# Side-chain changes in an antibody Fv against a ferredoxin family protein

The target was a ferredoxin family protein: MSEEKLYAGIPRREIPWYPRINYELCIGCGQCYNFCPHGVYEWDEEKDRPVVVNPYECVIGCVACGKICDQDAISFPKKEEINDLIKRLREKYAHEKGGSGPGG

The starting Fv, with heavy (H:) and light (L:) chains each numbered sequentially, was: VH: QVQLVQSGAEVKKPGASVKVSCKASGYPIKYLVISWVRQAPGQGIEWMGWILASIGTTNYAQKVQGRVTMTTDRSTSTAYMDLRSLRSDDTAVYYCARDLLSRYGGRITVTSFNVWGQGTTVTVSS VL: DVVMTQSPLSLPVTLGQPASISCRSSQSLVNYRGHNMLNWFQQRPGQSPRRLIYKASNRLSGVPDRFSGSGSGTDFTLKISRVEAEDVGFYYCMQSDESPPTFGGGTKVEIK

In silico complex, binder last:
């Protein structure tokens, strides 16, 4: 049975926190792929470069692969924008649960 | 594209050591994972270990554990494999290869072997 | 360690005819994403190995389309649809699902 991954009661897929790769800057060194233990990246063997294939396995707030990228090819959304989005989504999903007491 | 160029052939006596070099070009060695393998005459391919050049972390095959040291030198963009206490059954062609690490699932595996050096013949004979 | 068994060990073939090489693993090579972590390498006489196929069936850029890989789980096959003179050499399978990576014993392809 497939279960939808949740973050604080919100479907994880509705929170767009994941690395974005600028392929004009990426040199295909592999540091981000070698580093990340969460299965966010796969390796494109034909183009010899990383690909984000499981964006929703990225830990919300994690920027480690961006910090190790010497080419500055990896970016993330602004944390303030994501925090604001999370607030709105928590309200939405609290309402859609029928308004009984908030979940954790 | 990364390219790997290895040092020349070596002839050694039993009990000696050999240090094979692998010079990387195309981009800095600090970005690379380098695996070392060997191929004895008329035999298949045996993995010896890898080094994660950025931090110097290594993983060695059990058969050579205790006799091998893998290092890098960023100033020359060169990886080294030092095999000590040589025996005649260490006679082989030694290869370096660019690799990638997968850390998912709590295990570290090498998956790529996508660029190979030209090989270094090491002959161990009395 | 995962044991990789290749057959045949020697494969003499007539130019223009097909060749087929088998590789079996001592355990499933299916990883957490459902990919078969089986690779095929070619080693021409006097040369370094060159990877041809990754994830059992995907051809790398620059590999002729006469090479194809198939299989899943524990049983894998490399096929050459029409052997050419340049295909002479050794072929190895390698699993990359578990550490240490392990290679098959090799198959020598030669023209008879």
């Amino acid at each position: 049975m497939s279960e939808e991954k949740l973050y604080a009661g919100i479907p994880r897929r509705e929170i767009p926190w994941y690395p974005r790769i600028n392929y004009e800057l990426c040199i295909g060194c592999g540091q981000c792929y070698n580093f990340c233990p969460h299965g966010v990246y796969e390796w494109d063997e034909e183009k010899d470069r990383p690909v984000v294939v499981n964006p929703y396995e990225c830990v919300i707030g994690c920027v480690a692969c961006g910090k190790i990228c010497d080419q500055d090819a990896i970016s993330f959304p602004k944390k303030e924008e994501i925090n604001d989005l999370i607030k709105r989504l928590r309200e939405k999903y609290a309402h859609e649960k029928g308004g009984s007491g908030p979940g954790g | 594209q990364v390219q790997l160029v290895q040092s020349g052939a070596e002839v050694k006596k039993p009990g000696a050591s050999v240090k094979v070099s692998c010079k990387a070009s195309g981009y800095p060695i600090k970005y690379l994972v380098i695996s070392w393998v060997r191929q004895a005459p008329g035999q298949g391919i045996e993995w010896m270990g890898w080094i994660l050049a950025s931090i110097g972390t290594t993983n060695y095959a059990q058969k050579v554990q205790g006799r091998v040291t893998m290092t890098t030198d960023r100033s020359t963009s060169t990886a080294y494999m030092d095999l000590r206490s040589l025996r005649s059954d260490d006679t082989a062609v030694y290869y370096c290869a660019r690799d990638l690490l997968s850390r998912y699932g709590g295990r570290i595996t090498v998956t790529s072997f996508n660029v190979w050096g030209q090989g270094t013949t090491v002959t161990v004979s009395s | 360690d995962v044991v990789m068994t290749q057959s045949p060990l020697s494969l003499p073939v007539t130019l223009g005819q097909p060749a087929s090489i088998s590789c079996r693993s001592s355990q499933s090579l299916v990883n957490y994403r459902g990919h078969n972590m089986l690779n095929w390498f070619q080693q021409r006489p006097g040369q370094s190995p060159r990877r041809l196929i990754y994830k059992a069936s995907n051809r790398l850029s620059g590999v002729p389309d006469r090479f194809s890989g198939s299989g899943s789980g524990t049983d894998f096959t490399l096929k050459i649809s029409r052997v050419e003179a340049e295909d002479v050499g050794f072929y190895y399978c390698m699993q990359s699902d578990e550490s240490p990576p392990t290679f098959g014993g090799g198959t020598k392809v030669e023209i008879k």

All structures and effects on binding described here were computed, and none was measured.

## H:L101Y, H:Y104L and H:S112D

With H:L101Y, H:Y104L and H:S112D together in CDR-H3, the design came out far behind the starting Fv in the prediction. H:Y101 kept the leucine's packing and backbone hydrogen bond with target N34 (unprefixed residues belong to the target). H:Y104 had rested against H38 and G39, whereas H:L104 only grazed that loop. H:S112 had hardly reached E45, and the aspartate placed a negative charge near both E45 and D48. Repulsion and lost packing may both have contributed, but this step could not separate them.

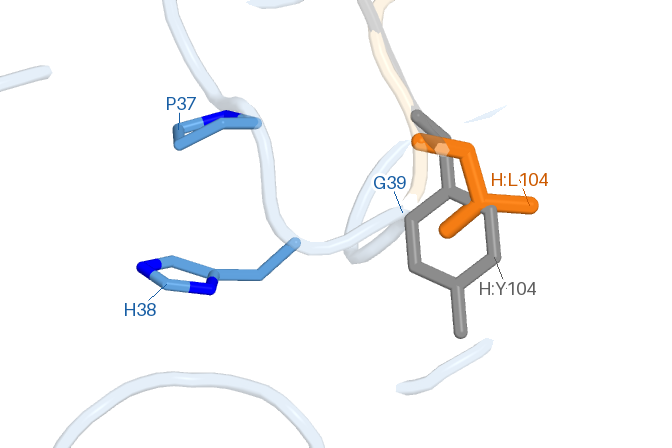
H:Y104L is shown beside P37, H38 and G39, with the old side chain gray, the new one orange and target residues blue. Dashes in these pictures mark polar contacts in a single prediction; a bond that most other predictions lack is treated as absent in the text.

## H:T57E

The modelled interaction got stronger with H:T57E in CDR-H2, and this became the best design so far. Neither threonine nor glutamate made steady contact with the target, so the contacts did not explain the gain.

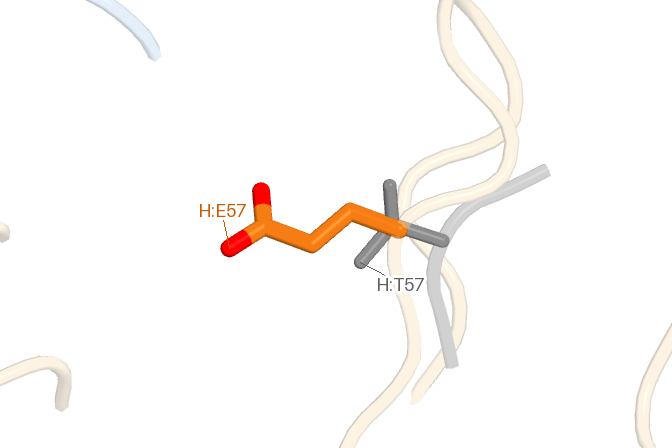
H:T57E is shown with no target residue close enough to be drawn.

## H:L52H

H:L52H, also in CDR-H2, left the prediction about level and was not kept. Leucine and histidine both merely brushed N34, suggesting that this position was too peripheral for the more polar ring to matter.

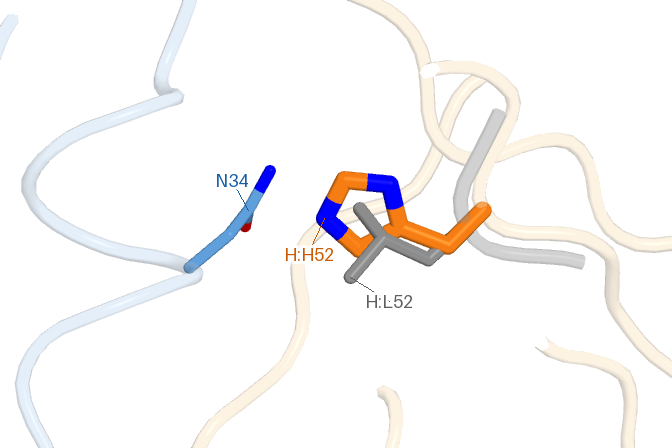
H:L52H is shown near target N34.

## H:Y104R

H:Y104R came out behind the best design so far in the prediction. The tyrosine's packing on H38 and G39 gave way to a glancing contact with G39. Elsewhere, H:R103 lost its packing on F35, while H:V33 gained contact with N34. Arginine, like leucine earlier, failed to settle on this loop, which may suit a flat aromatic ring because glycine leaves its backbone exposed.

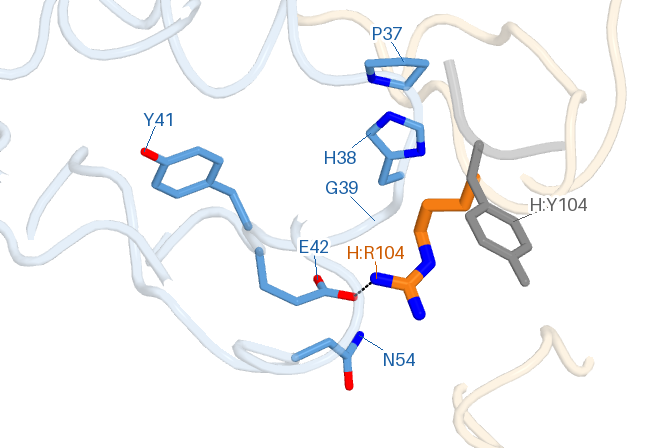
H:Y104R is shown with target P37, H38, G39, Y41, E42 and N54.

## H:L101T

H:L101T weakened the modelled interaction and was discarded. The backbone hydrogen bond to N34, in a target helix, survived, and the threonine exchanged the leucine's packing for a second hydrogen bond to that residue. An exposed hydrogen bond competes with water, which could explain why it was no adequate substitute for leucine.

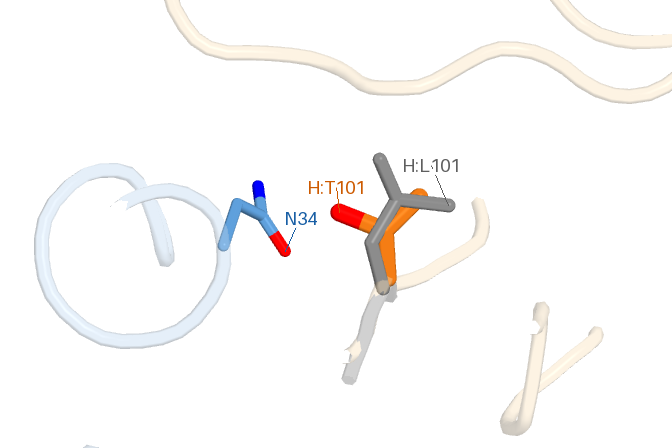
H:L101T is shown beside target N34.

## H:R103S

The design fell behind in the prediction with H:R103S. The arginine had hydrogen-bonded to the backbone of N34 and lain against F35 and P37. Serine bonded to the backbone of N34, F35 and C36, and H:G105 gained a backbone bond to P37, but the packing at H:103 disappeared. The long hydrocarbon stem of arginine was apparently worth more than the added polar contacts.

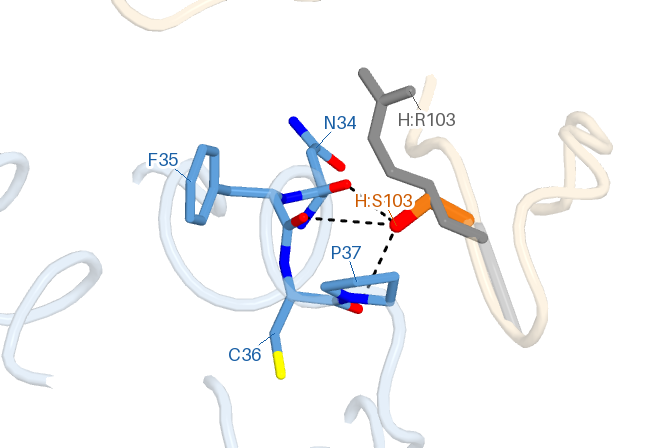
H:R103S is shown with target N34, F35, C36 and P37.

## L:R33N

L:R33N in CDR-L1 came out ahead in the prediction and joined H:T57E in the best design so far. The arginine had formed a salt bridge with E42, on a target strand, and a hydrogen bond to the backbone of G39. Asparagine instead hydrogen-bonded to E42 and N54. In addition, L:H35 gained a hydrogen bond to E42, and the backbone of L:S61 gained one to E46. The compact amide may have allowed a closer polar fit, while L:K55 still offered E42 a positive charge.

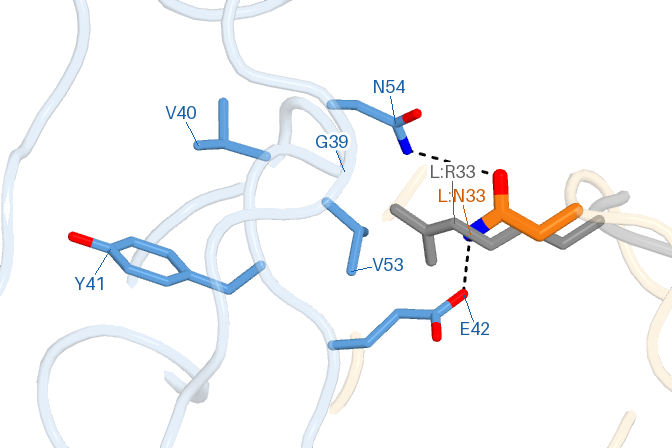
L:R33N is shown with target G39, V40, Y41, E42, V53 and N54.

## H:S102A

H:S102A in CDR-H3 made no appreciable difference to the modelled interaction and was not retained at this step. Both side chains only skimmed Y33, so the hydroxyl seemed dispensable. H:Y104 and L:Y32 lost their packing on G39, and L:S61 its bond to E46, without evident net cost.

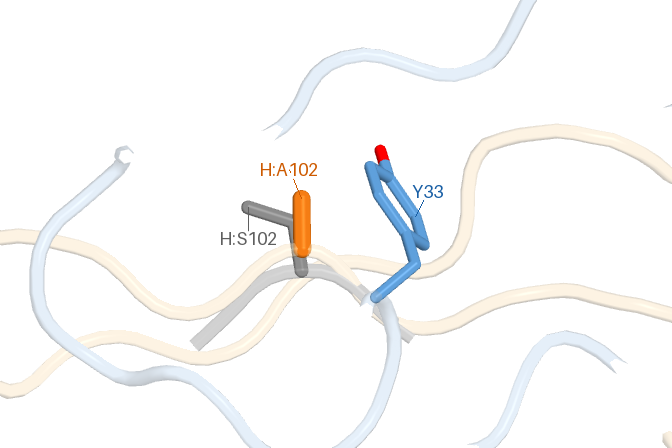
H:S102A is shown near target Y33.

## H:K30T

The prediction was essentially unchanged by H:K30T in CDR-H1, and the lysine stayed. Its salt bridge with D70 was replaced by a faint contact between threonine and Q31. That charge pair therefore appeared to add little, perhaps because it was exposed to solvent.

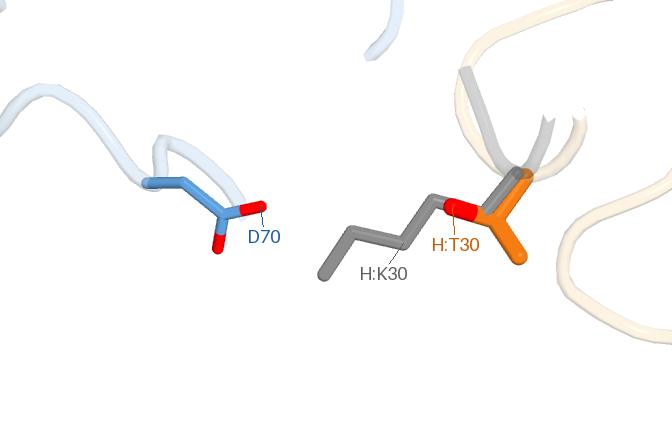
H:K30T is shown with target D70.

## H:D99V, H:S102A and H:S112N

Combining H:D99V, H:S102A and H:S112N in CDR-H3 strengthened the modelled interaction, and all three changes entered the best design so far. Neither residue at H:99 had steady target contact. H:A102 now packed on Y33, and H:N112 formed a hydrogen bond to E45, which the serine had scarcely touched. H:N114 also bonded to E45. H:R98 gained a bond to the backbone of C29 but lost its salt bridge with D48, while H:L101 stopped packing on N34 and H:Y104 on G39.

Removing one negative charge and adding a neutral hydrogen-bond donor plausibly suited this acidic surface. No single change could be credited, however, and H:S102A alone had been neutral.

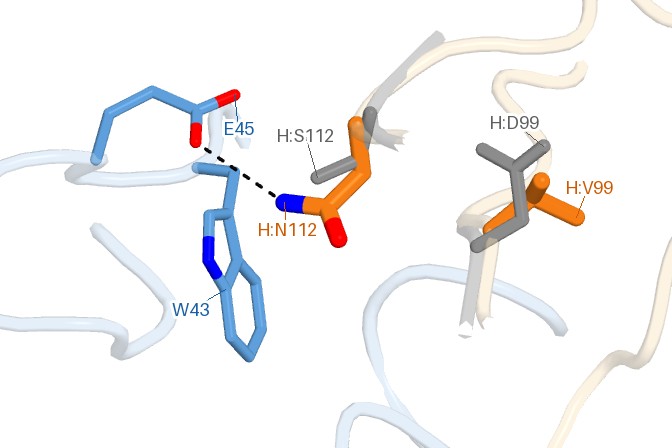
H:S112N and H:D99V are shown with target W43 and E45.

## H:L101K

H:L101K put the design far behind in the prediction. Lysine preserved the backbone hydrogen bond to N34 and added a bond to that residue's backbone, while H:R103 lost its own bond there. New packing by H:Y104 on G39 and L:N33 on E42 did not compensate. The lysine may have competed with H:R103. Since threonine had also fared poorly, and leucine was preferred even without packing on N34, leucine may also have supported the shape of CDR-H3.

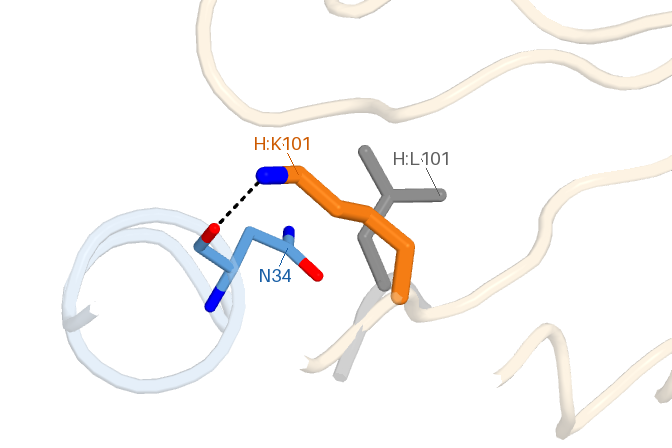
H:L101K is shown beside target N34.

## H:R103V

The modelled interaction got weaker with H:R103V, and the change was dropped. Valine still packed on P37 but lacked the arginine's contact with C36 and its hydrogen bond to the N34 backbone. H:Y104 and L:Y32 gained packing on G39. Serine had supplied only hydrogen bonds and valine only packing, suggesting that the site favored a side chain able to do both.

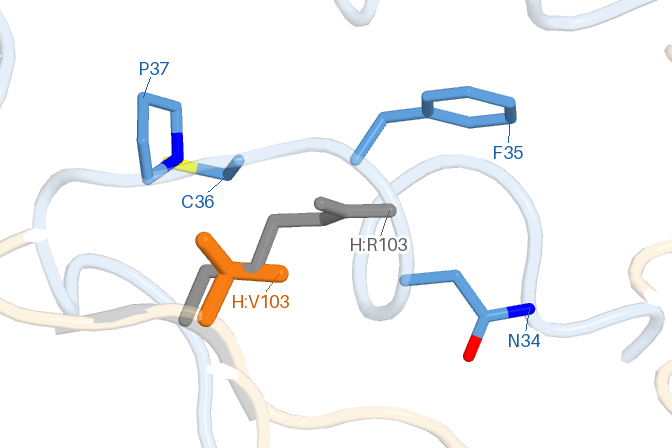
H:R103V is shown with target N34, F35, C36 and P37.

## H:L101Y, H:R103Q and L:Y54S

The combination of H:L101Y, H:R103Q and the framework change L:Y54S came out far behind in the prediction. H:Y101 kept the backbone bond to N34 and added packing there. H:Q103, like valine, retained only the P37 contact, and L:S54 still packed on E45 as the tyrosine had. H:N112 and H:N114 both lost their hydrogen bonds to E45, although H:N112 found D48, H:R98 bonded to the G28 backbone and H:Y104 packed on G39. Disruption around N34 and E45 was a plausible cause, but it could not be assigned to one change.

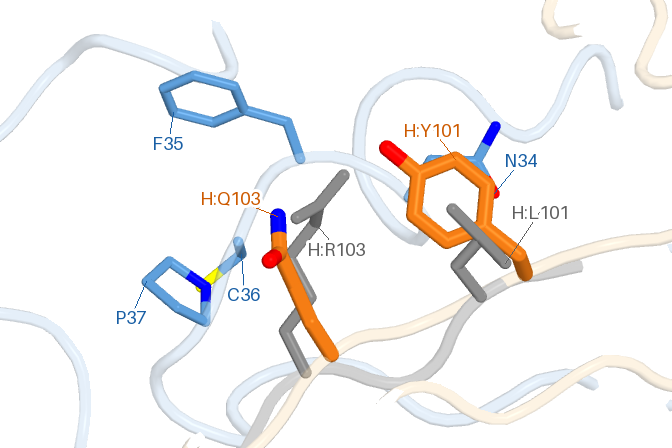
H:R103Q and H:L101Y are shown with target N34, F35, C36 and P37.

## L:L60A

L:L60A in CDR-L2 came out about even in the prediction and was not adopted. The leucine had only grazed E45, and alanine made no steady contact. H:R98 traded its C29 bond for the D48 salt bridge and L:H35 packed on E42, while the contacts of H:A102 with Y33 and H:N114 with E45 lapsed. The leucine thus seemed to contribute little.

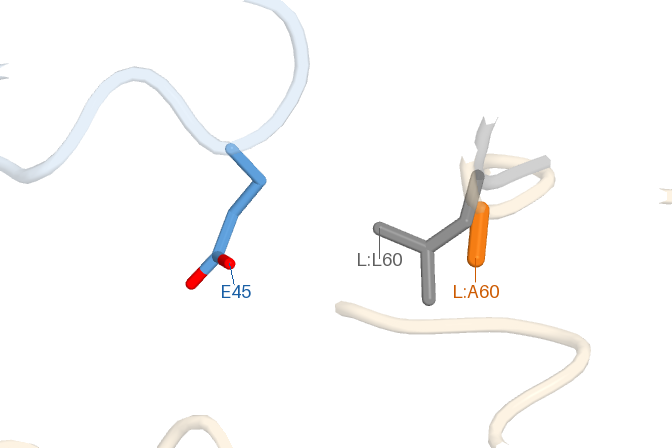
L:L60A is shown near target E45.

## The resulting design and the target's preferences

The best design overall carried H:T57E, H:D99V, H:S102A, H:S112N and L:R33N. It came out far ahead of the starting Fv in the prediction, with a confidently modelled interface.

Its sequence was: VH: QVQLVQSGAEVKKPGASVKVSCKASGYPIKYLVISWVRQAPGQGIEWMGWILASIGETNYAQKVQGRVTMTTDRSTSTAYMDLRSLRSDDTAVYYCARVLLARYGGRITVTNFNVWGQGTTVTVSS VL: DVVMTQSPLSLPVTLGQPASISCRSSQSLVNYNGHNMLNWFQQRPGQSPRRLIYKASNRLSGVPDRFSGSGSGTDFTLKISRVEAEDVGFYYCMQSDESPPTFGGGTKVEIK

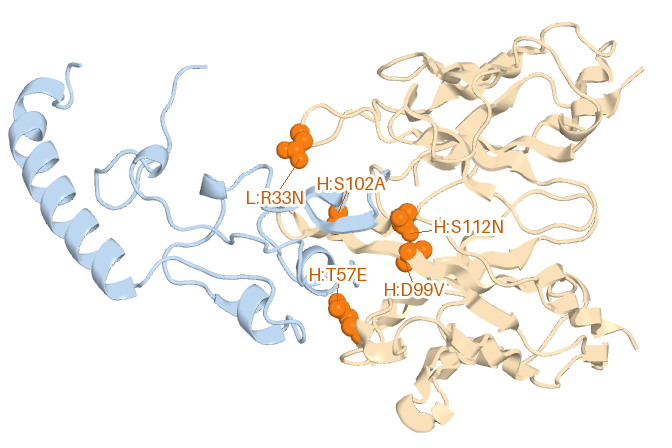
The whole complex is shown with the target pale blue, the binder pale orange and the side chains that differ from the start as orange spheres.

Along the target's N34 to G39 stretch, the predictions favored leucine at H:101, arginine at H:103 for both packing and backbone hydrogen bonding, and tyrosine at H:104 against H38. H:Y27 and H:Y31 covered the region from I27 to Q31, H:R98 bonded to the C29 backbone, and H:L100 packed on Y33 and W43, although these positions were never varied.

Around E42 and E45, the predictions favored neutral hydrogen-bonding amides, at L:33 and, within a combination, at H:112, alongside the salt bridges from L:K55 and L:R51. Glutamate at H:57 helped for no visible reason, while H:30, H:52, H:102 and L:60 tolerated the changes tried. The predictions argued against polar replacements for H:L101, shorter side chains at H:103, loss of the ring at H:104 and, more tentatively, negative charge beside E45 and D48.